# Fitting a nanobody to a sea star SH2 domain

How can a binder grip a surface where a little hydrophobic area sits among many charges? The target, an SH2 domain-containing protein from sea stars (Asteroidea), offers an exposed strand bearing methionine and valine, flanked by acidic and basic side chains. A binder must cover the nonpolar part while finding partners for the polar groups it shields from water.

Target sequence: MAKEIPAWYFGKVTKDVAHERLAGTMSGTFLVRDNETSRGSYVISMNDNGMVVDYDIRKTGRTLKIRDRDFADLDALIGYYQKYPLDTITLDTPCSKEGMPSPPISPSWHK

Starting nanobody (VHH): QVQLQESGGGLVQAGGSLRVSCAASGRTSSIRTSAWFRQAPGKEREFLAAMNRDGRTNYGDSVRGRFTISRDYAKNSVDLQLDGLRPEDTAVYYCAAVVDSVDRSADSSIRYWGQGTQVTVSS

The two are predicted to dock like this:
């Protein structure tokens, strides 16, 4: 079944762009982006009390691994960490996509 | 590695001011964000201020307008000016820094903490 793109999924967005979007947001604001160099892997970027931090999500066969825990898919991973701390705090609020020049429709992003 | 050392803490009267400094050593050019926190006995660690490499700042709600974060490029330090101090500001003040992991197979952050400096505000 096709799923709508989650509000927290930013797709192909560079680290610098993600960090700029997250700077000055409330603690617990987060986004998920594609790993720039590893297909099928992702990165959570989050404002943790004023510090923007990144957490690698590695594809492992048919599952996704973050820190010491495996998940069936990205929705399960994010849903879990919205309830339980990822490192120090939970994932609270998806970062706003407002102010982007246009919705990304093609595989490439203009920076 | 990055090492952080706080200084400038002490005893001050209510309404007074202090400047706490965070000196960084090691791979300091890798620091993306420097931040200040505090922790009073029996309370959770509280965010005070952060400064990104580009100079953008962010402040905690409880201290906005009273505390100012700044960078001293000559000393390679990030300082926090504490103005309008109150007894409830009494705490250990901690410096923190965020750098990227050097492991090229991971896109993750590493946080470093200093040992803290005590600030005590008398009424």
């Amino acid at each position: 079944m096709a799923k709508e793109i989650p509000a927290w999924y930013f797709g192909k967005v560079t680290k610098d762009v993600a960090h700029e979007r997250l700077a000055g947001t409330m603690s617990g604001t987060f986004l998920v982006r594609d790993n720039e160099t590893s297909r099928g892997s992702y990165v959570i970027s989050m404002n943790d009390n004023g510090m923007v931090v990144d957490y690698d999500i590695r594809k492992t066969g048919r599952t996704l691994k973050i820190r010491d825990r495996d998940f069936a898919d990205l929705d399960a991973l994010i849903g879990y960490y919205q309830k339980y701390p990822l490192d120090t705090i939970t994932l609270d609020t998806p970062c706003s996509k407002e102010g982007m020049p246009s919705p990304p429709i093609s595989p490439s992003w203009h920076k | 590695q990055v090492q952080l050392q706080e200084s400038g803490g002490g005893l001050v009267q209510a309404g007074g001011s202090l400047r706490v400094s965070c000196a960084a050593s090691g791979r300091t050019s890798s620091i993306r964000t420097s931040a200040w926190f505090r922790q009073a006995p029996g309370k959770e660690r509280e965010f005070l201020a952060a400064m990104n490499r580009d100079g953008r700042t962010n402040y905690g709600d409880s201290v906005r307008g009273r505390f100012t974060i700044s960078r001293d490029y000559a000393k390679n330090s990030v300082d926090l000016q504490l103005d309008g101090l109150r007894p409830e500001d009494t705490a250990v003040y901690y410096c923190a820094a965020v750098v990227d992991s050097v492991d090229r197979s991971a896109d993750s952050s590493i946080r470093y903490w200093g040992q803290g400096t005590q600030v005590t505000v008398s009424s």

All structures and binding effects here are computed, and none is measured in an experiment. Numbering is sequential along each chain and follows no antibody scheme. Each mutant is made from the running best and compared with it.

## CDR3 on and off the target surface

What happens with V102S, given that the binder's Val102 in CDR3 has no lasting contact with the target? Predicted affinity is essentially unchanged, and the starting design remains the running best. Serine finds no partner either, so the choice between these side chains seems to matter little.

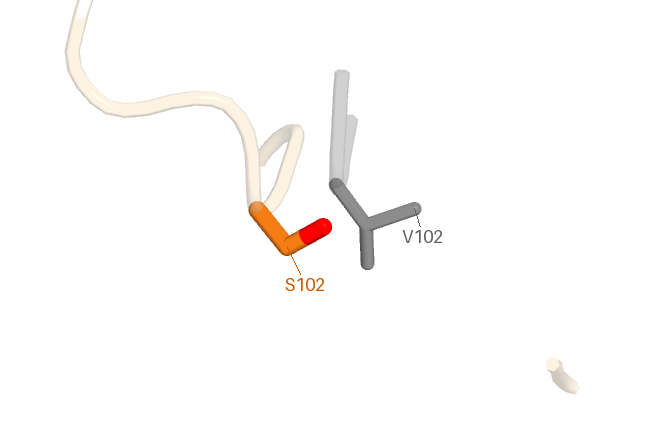
V102S, with no target residue near enough to draw; in the close-ups, old side chains are gray, new ones orange and target residues blue. Each close-up shows one of several predicted models, with close polar atoms joined by dashes; the text goes by what most predictions agree on, which may be fewer bonds.

The binder's Val98, also in CDR3, rests against target Met51 and Val53. What does V98I do? The mutant is predicted to bind about as tightly as before and is not kept. Isoleucine touches Met51 but not Val53, while binder Arg32 loses its hydrogen bond to target His19 and binder Arg111 leaves Met51. The extra carbon apparently rearranges the packing without adding to it.

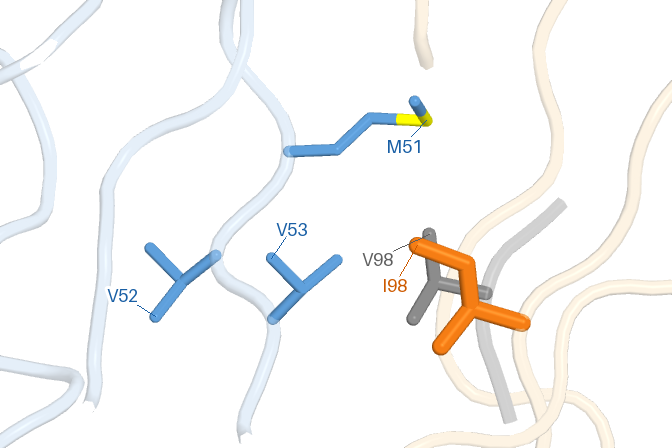
V98I beside target Met51, Val52 and Val53.

How does V102P fare, again replacing the binder valine that lies clear of the target? It is predicted to improve binding and becomes the running best. Pro102 has no lasting target contact, so contacts do not explain the gain. Proline restricts the backbone and may favor the bound shape of CDR3, which serine would not do.

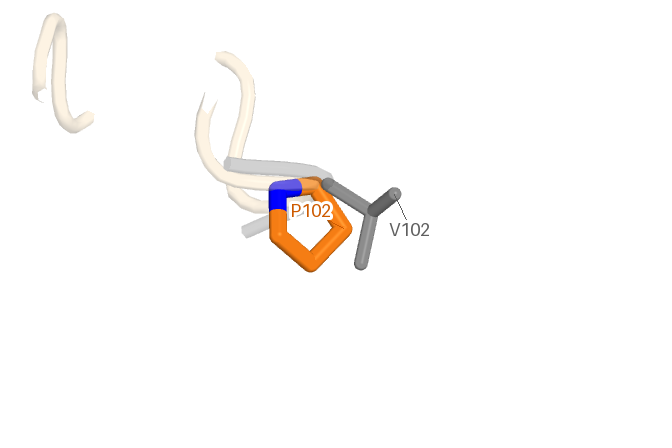
V102P, with no target residue close enough to appear.

## Around the target's Lys15 and Asp54

In the running best, CDR1 residue Arg32 hydrogen-bonds to target His19 and forms a salt bridge with target Asp54. What follows from R32S? Predicted affinity falls sharply. Serine makes no stable contact, and binder Asp107 loses its salt bridge to target Lys15, although binder Ser108 gains a hydrogen bond to the backbone of target Asp56. Arginine's reach and charge probably help organize this polar region.

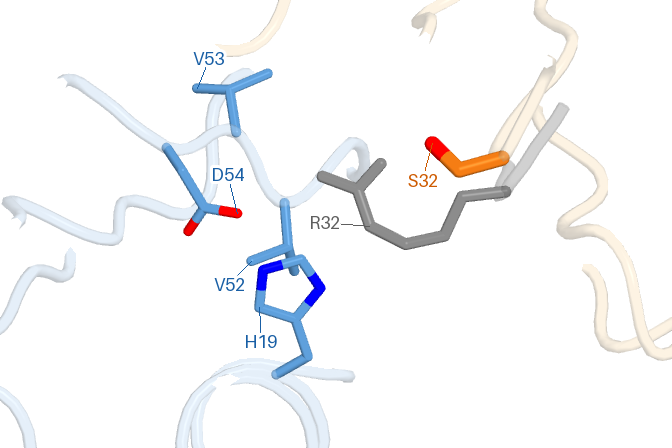
R32S with target His19, Val52, Val53 and Asp54.

The binder's CDR3 residue Ser108 only grazes target Asp54, Tyr55 and Asp56. What is the effect of S108K? It is predicted to diminish binding. Lysine grazes the same residues and forms no salt bridge with either aspartate. A nearby opposite charge may offer little unless the side chain can point toward it.

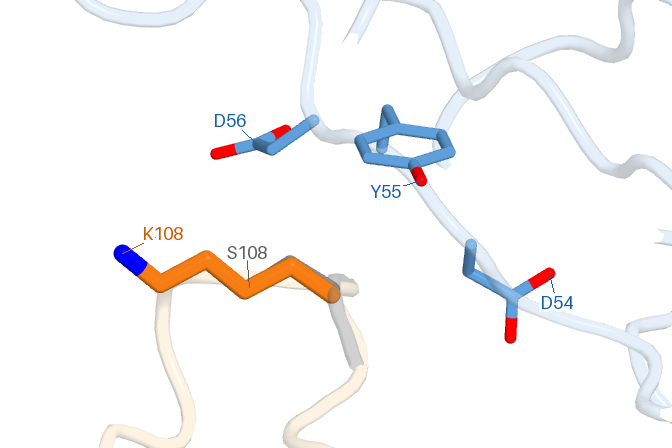
S108K near target Asp54, Tyr55 and Asp56.

In CDR3, binder Asp107 forms salt bridges with target Lys15 and Arg33 and lies against Val43, but also sits near the like charge of target Asp54. How does D107Y change things? The mutant is predicted to bind more weakly. Tyrosine packs against target Asn35 and Val43 and hydrogen-bonds to Thr37, and binder Ser108 bonds to the Asp56 backbone. These gains, even with the repulsion removed, apparently cannot repay the lost salt bridges.

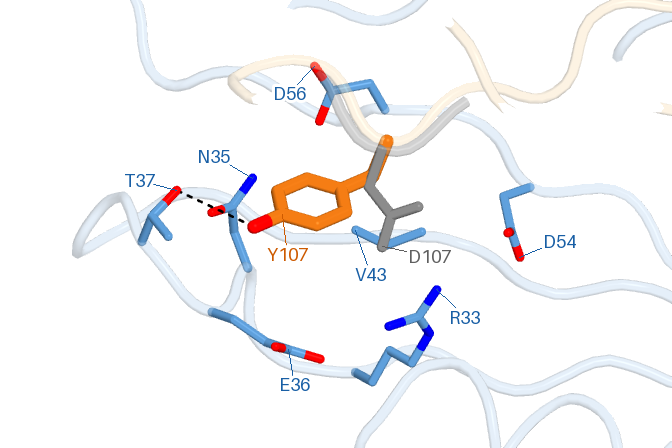
D107Y among target residues including Arg33, Asn35, Thr37 and Val43.

Another CDR3 acid, binder Asp100, pairs with target Lys15 while lying close to target Asp54. What does lengthening it with D100E do? Predicted affinity is much lower. Glutamate keeps the salt bridge and escapes the like charge, and binder Ser109 and Arg111 gain hydrogen bonds to target Asp54 and Thr88. Binder Ser105, however, loses a backbone hydrogen bond to target Arg58. The contacts hardly explain so large a drop, though the longer side chain may displace the loop.

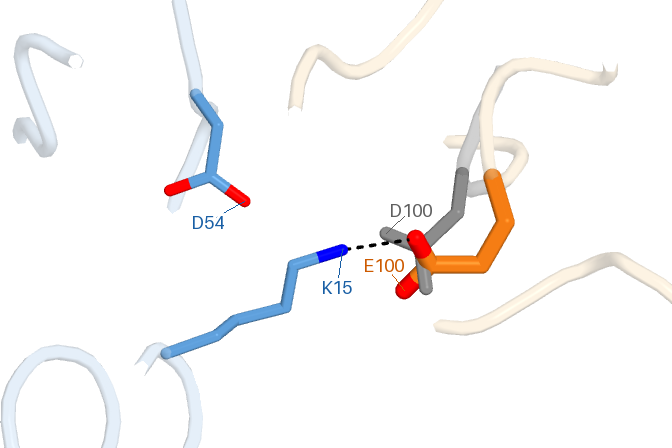
D100E with target Lys15 and Asp54.

## The acidic borders of the site

Late in CDR3, binder Arg111 forms salt bridges with target Asp48 and Asp87, hydrogen-bonds to Tyr55 and leans on Val53. What comes of R111H? It is predicted to impair binding severely. The mutant cannot be placed reliably on the target, so its contacts are unknown. Histidine is shorter and mostly neutral, and probably cannot span the aspartates as arginine does.

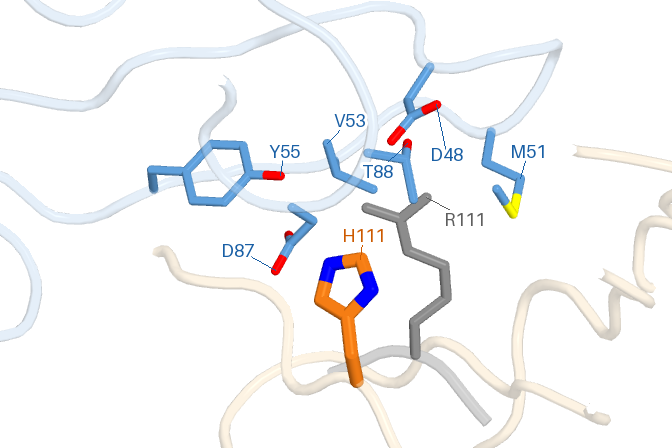
R111H among target residues including Asp48, Val53, Tyr55 and Asp87.

The binder's Ala106 in CDR3 just brushes target Asp56 and Arg58. How does A106S compare? Predicted affinity holds about level, and the running best stays as it is. Serine hydrogen-bonds to Asp56, binder Ser109 gains a bond to target Asp54, and binder Asp100 and Asp107 no longer crowd that aspartate. The new bonds may merely replace bonds to water.

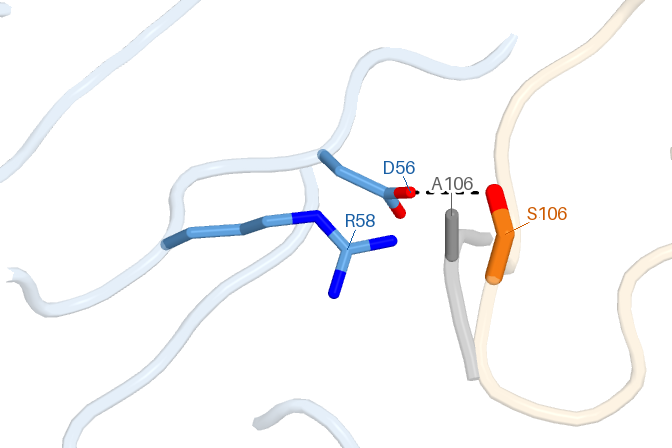
A106S next to target Asp56 and Arg58.

In CDR2, binder Arg56 makes only glancing contact with target Glu20. What happens when R56D reverses its charge? The mutant is predicted to bind more weakly. Aspartate has no lasting target contact. Because charges act over a distance, the likely cause is that attraction to Glu20 gives way to repulsion.

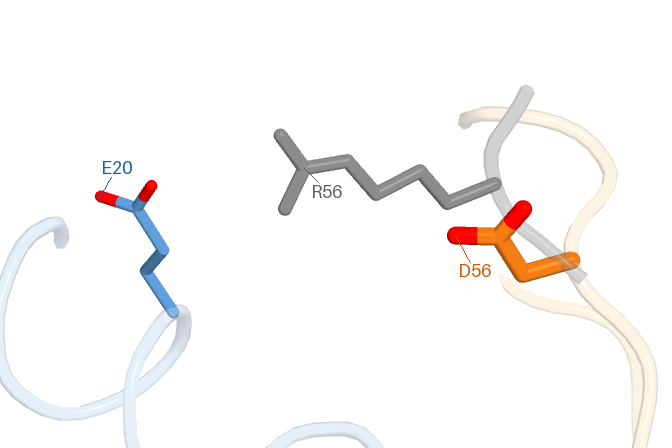
R56D near target Glu20.

What about S108W, which puts a large aromatic ring where binder Ser108 skims target Asp54, Tyr55 and Asp56? Predicted affinity falls. Tryptophan lies against Asp56, and binder Asp107 no longer crowds target Asp54, but the backbone bond from binder Ser105 to target Arg58 disappears. Together with the lysine result, this suggests that position 108 suits a small side chain.

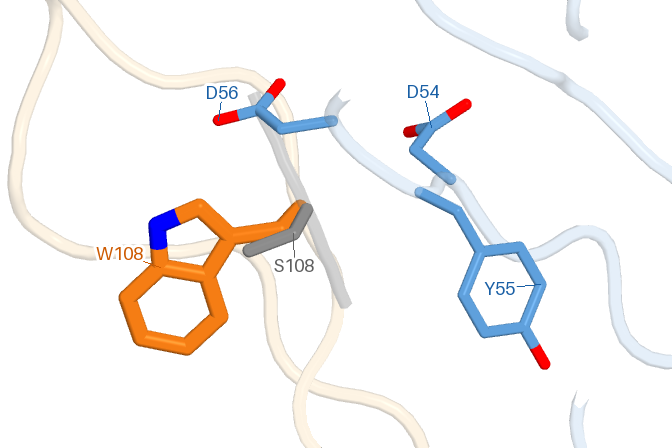
S108W beside target Asp54, Tyr55 and Asp56.

Binder Asn52 in CDR2 scarcely reaches target Ala23, whereas binder Asp107 pairs with Lys15 and Arg33. What do N52G and D107S do together? They are predicted to diminish binding. Gly52 makes no stable contact. Ser107 keeps the packing against Val43 and gains a backbone hydrogen bond to target Asp56, and binder Ser108 bonds to the Asp56 backbone. The missing salt bridges are a plausible cause, as with tyrosine, but the mutations' effects cannot be separated.

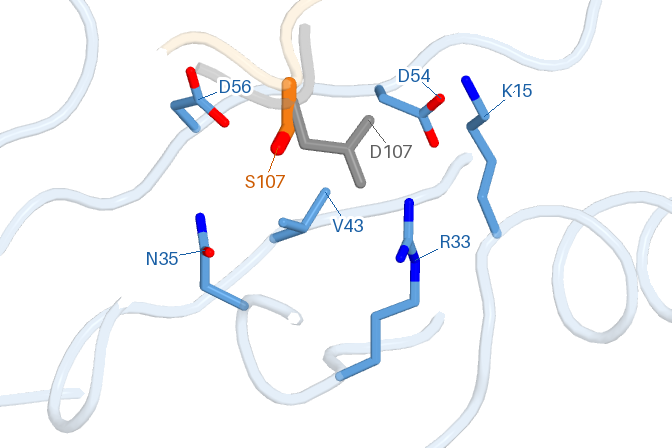
D107S with target residues including Lys15, Arg33, Val43 and Asp56.

## The target's strand and its neighboring helix

Binder Ser109 in CDR3 rests on target Val53 and hydrogen-bonds to the backbone of target Asp54, partly through its own backbone. What does the added methyl group of S109T do? Predicted affinity rises, and this mutant becomes the running best, retaining Pro102.

Threonine keeps those hydrogen bonds and packs against Asp54 instead of Val53. Binder Arg32 now lies against target Lys15, and the backbone of binder Ser108 bonds to that lysine. Binder Asp100 and Asp107 stop crowding target Asp54, though the Ser105 bond to target Arg58 is lost. Threonine favors an extended backbone, so it may steady the strand pairing while preserving the hydroxyl.

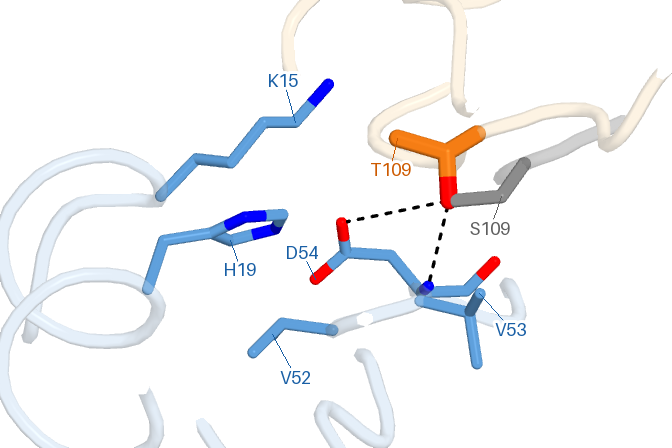
S109T with target residues including Lys15, Val53 and Asp54.

Binder Asp100 still forms its salt bridge with target Lys15. What is the result of D100T? The mutant is predicted to bind far more weakly, and no dependable bound arrangement emerges. Threonine lacks the charge, while glutamate had the charge with extra length, so this position seems to need both the charge and the size of aspartate.

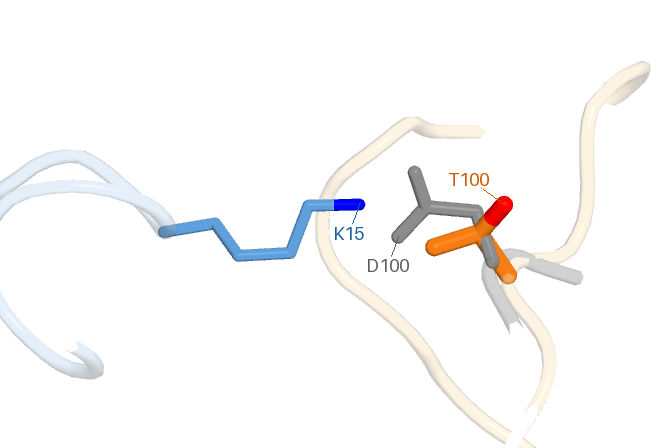
D100T near target Lys15.

Binder Asn58 in CDR2 lightly touches target Gly24, and binder Val98 covers Met51 and Val53. How does the combination of N58G and V98T fare? Predicted affinity drops steeply. Gly58 has no lasting contact, and Thr98 touches only Met51. Isoleucine also lost Val53 at no clear cost, so that loss alone is an unlikely explanation. A hydroxyl on the nonpolar patch or a looser CDR2 could be responsible.

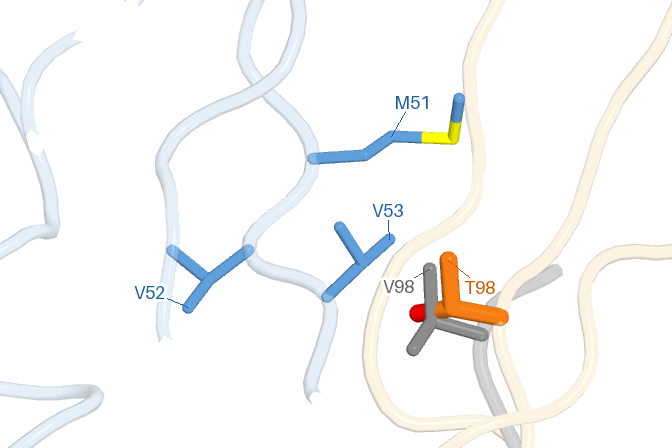
V98T against target Met51, Val52 and Val53.

Binder Arg32 now forms a salt bridge with target Asp16 and packs against Lys15 despite their like charges, while binder Ala106 skirts target Asp56 and Arg58. What follows from R32Y with A106G? The pair is predicted to impair binding greatly, and the model gives no trustworthy placement. Losing arginine's charge would fit the earlier serine result at position 32, but glycine may also loosen CDR3, so neither mutation can be singled out.

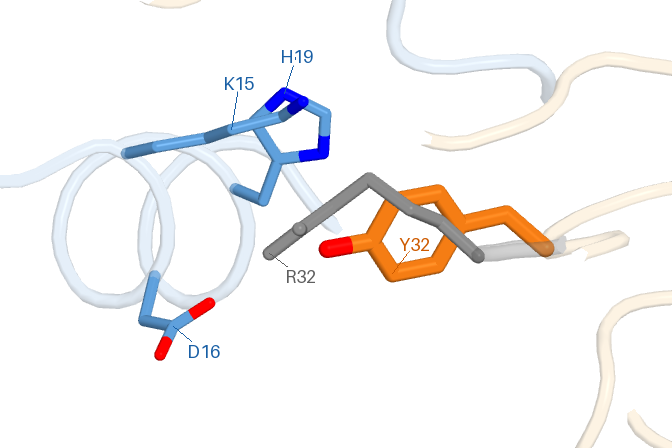
R32Y near target Lys15, Asp16 and His19.

Binder Thr109 hydrogen-bonds to the backbone of target Asp54 and packs against that residue. What does T109E do? Predicted affinity is far lower, and the mutant settles into no reliable position. Glutamate removes the hydroxyl shared by serine and threonine and would bring a negative charge next to Asp54, which probably disrupts the strand pairing.

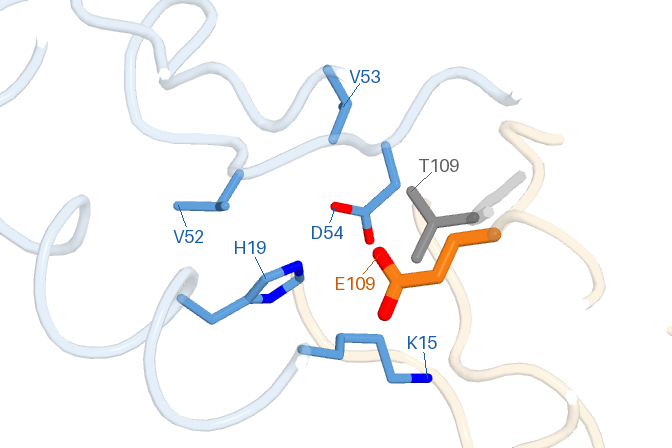
T109E with target residues including Lys15, Val53 and Asp54.

Besides its salt bridges with target Lys15 and Arg33 and its contact with Val43, binder Asp107 now makes a backbone hydrogen bond to Asp56 and lies near the like charge of Glu36. How does D107P fare? It is predicted to diminish binding. Proline packs against target Asn35 and Asp56 but has neither a charge nor a backbone NH, and binder Ser108 loses its bond to Lys15. Every replacement tried here forfeits the salt bridges, which points to the charge as what matters.

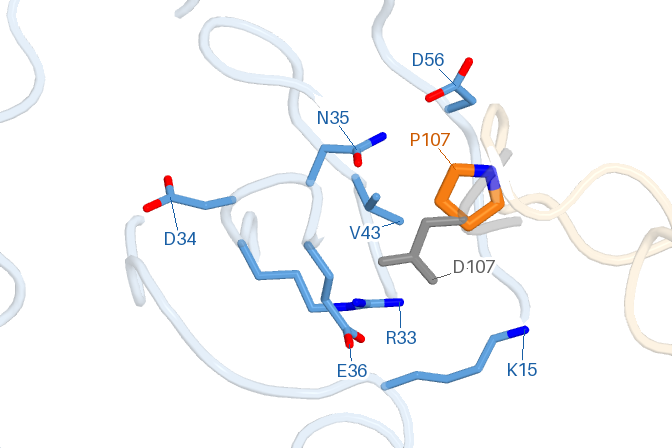
D107P among target residues including Lys15, Arg33, Asn35 and Asp56.

The binder's own Asp54, in CDR2, has no stable target contact, and its Ala106 is only just within reach of target Asp56 and Arg58. What happens when D54N accompanies A106S? The pair is predicted to boost binding, and both mutations join the running best.

Asn54 brushes target Glu20, and Ser106 hydrogen-bonds to target Asp56. Binder Arg56 gains a hydrogen bond to the Glu20 backbone, and the backbones of binder Asp107 and Ser108 gain bonds to Lys15 and Asp56, respectively. Removing a negative charge may let CDR2 approach Glu20. A106S alone made no clear difference earlier, but that was before Thr109 was present, so the credit cannot go to D54N alone.

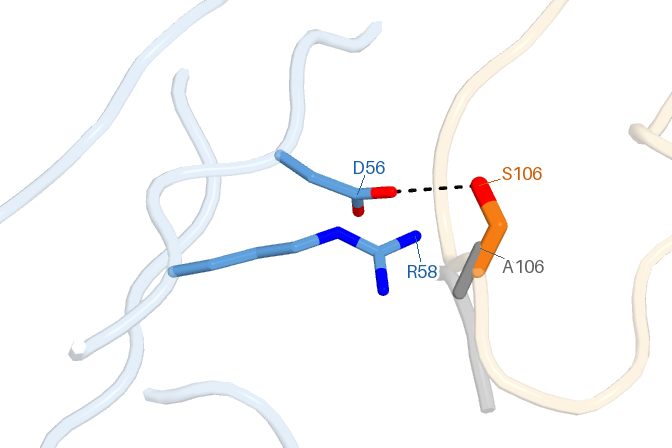
A106S beside target Asp56 and Arg58.

## The resulting complex

The best design overall carries D54N, V102P, A106S and S109T. It is predicted to bind much more tightly than the starting nanobody, and its interface is modelled with confidence.

Final sequence: QVQLQESGGGLVQAGGSLRVSCAASGRTSSIRTSAWFRQAPGKEREFLAAMNRNGRTNYGDSVRGRFTISRDYAKNSVDLQLDGLRPEDTAVYYCAAVVDSPDRSSDSTIRYWGQGTQVTVSS

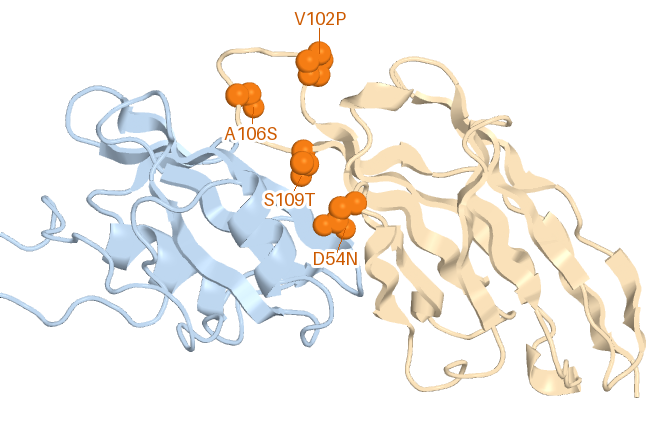
The whole final complex, with the target pale blue, the binder pale orange and side chains that differ from the start shown as orange spheres.

## What this target asks of a binder

The predictions favor a nonpolar cover for target Met51, supplied by binder Ala35, Phe37, Ala96, Val98 and Trp113, with Phe47 against target Asn49 and Gly50. Of these positions only 98 was varied, and it accepts valine or isoleucine.

Around that patch, they favor precisely placed charges. Binder Asp100 and Asp107 engage target Lys15, with Asp107 also reaching Arg33. Binder Arg111 spans target Asp48 and Asp87, Arg32 meets Asp16, and Arg56 pairs with Glu20. Along the target's strand, the preferred residues are small and carry hydroxyls: threonine at binder position 109, serine at 108, and serine at 106 in company with a neutral Asn54 in CDR2. Proline at 102 helps without touching the target, perhaps by shaping the loop.

The predictions argue against removing those charged side chains, lengthening Asp100, adding bulk at 108, or placing an acid at 56 or 109, where the target is already acidic. A new hydrogen bond or packing contact does not by itself raise predicted affinity, least of all when it comes at the cost of a salt bridge.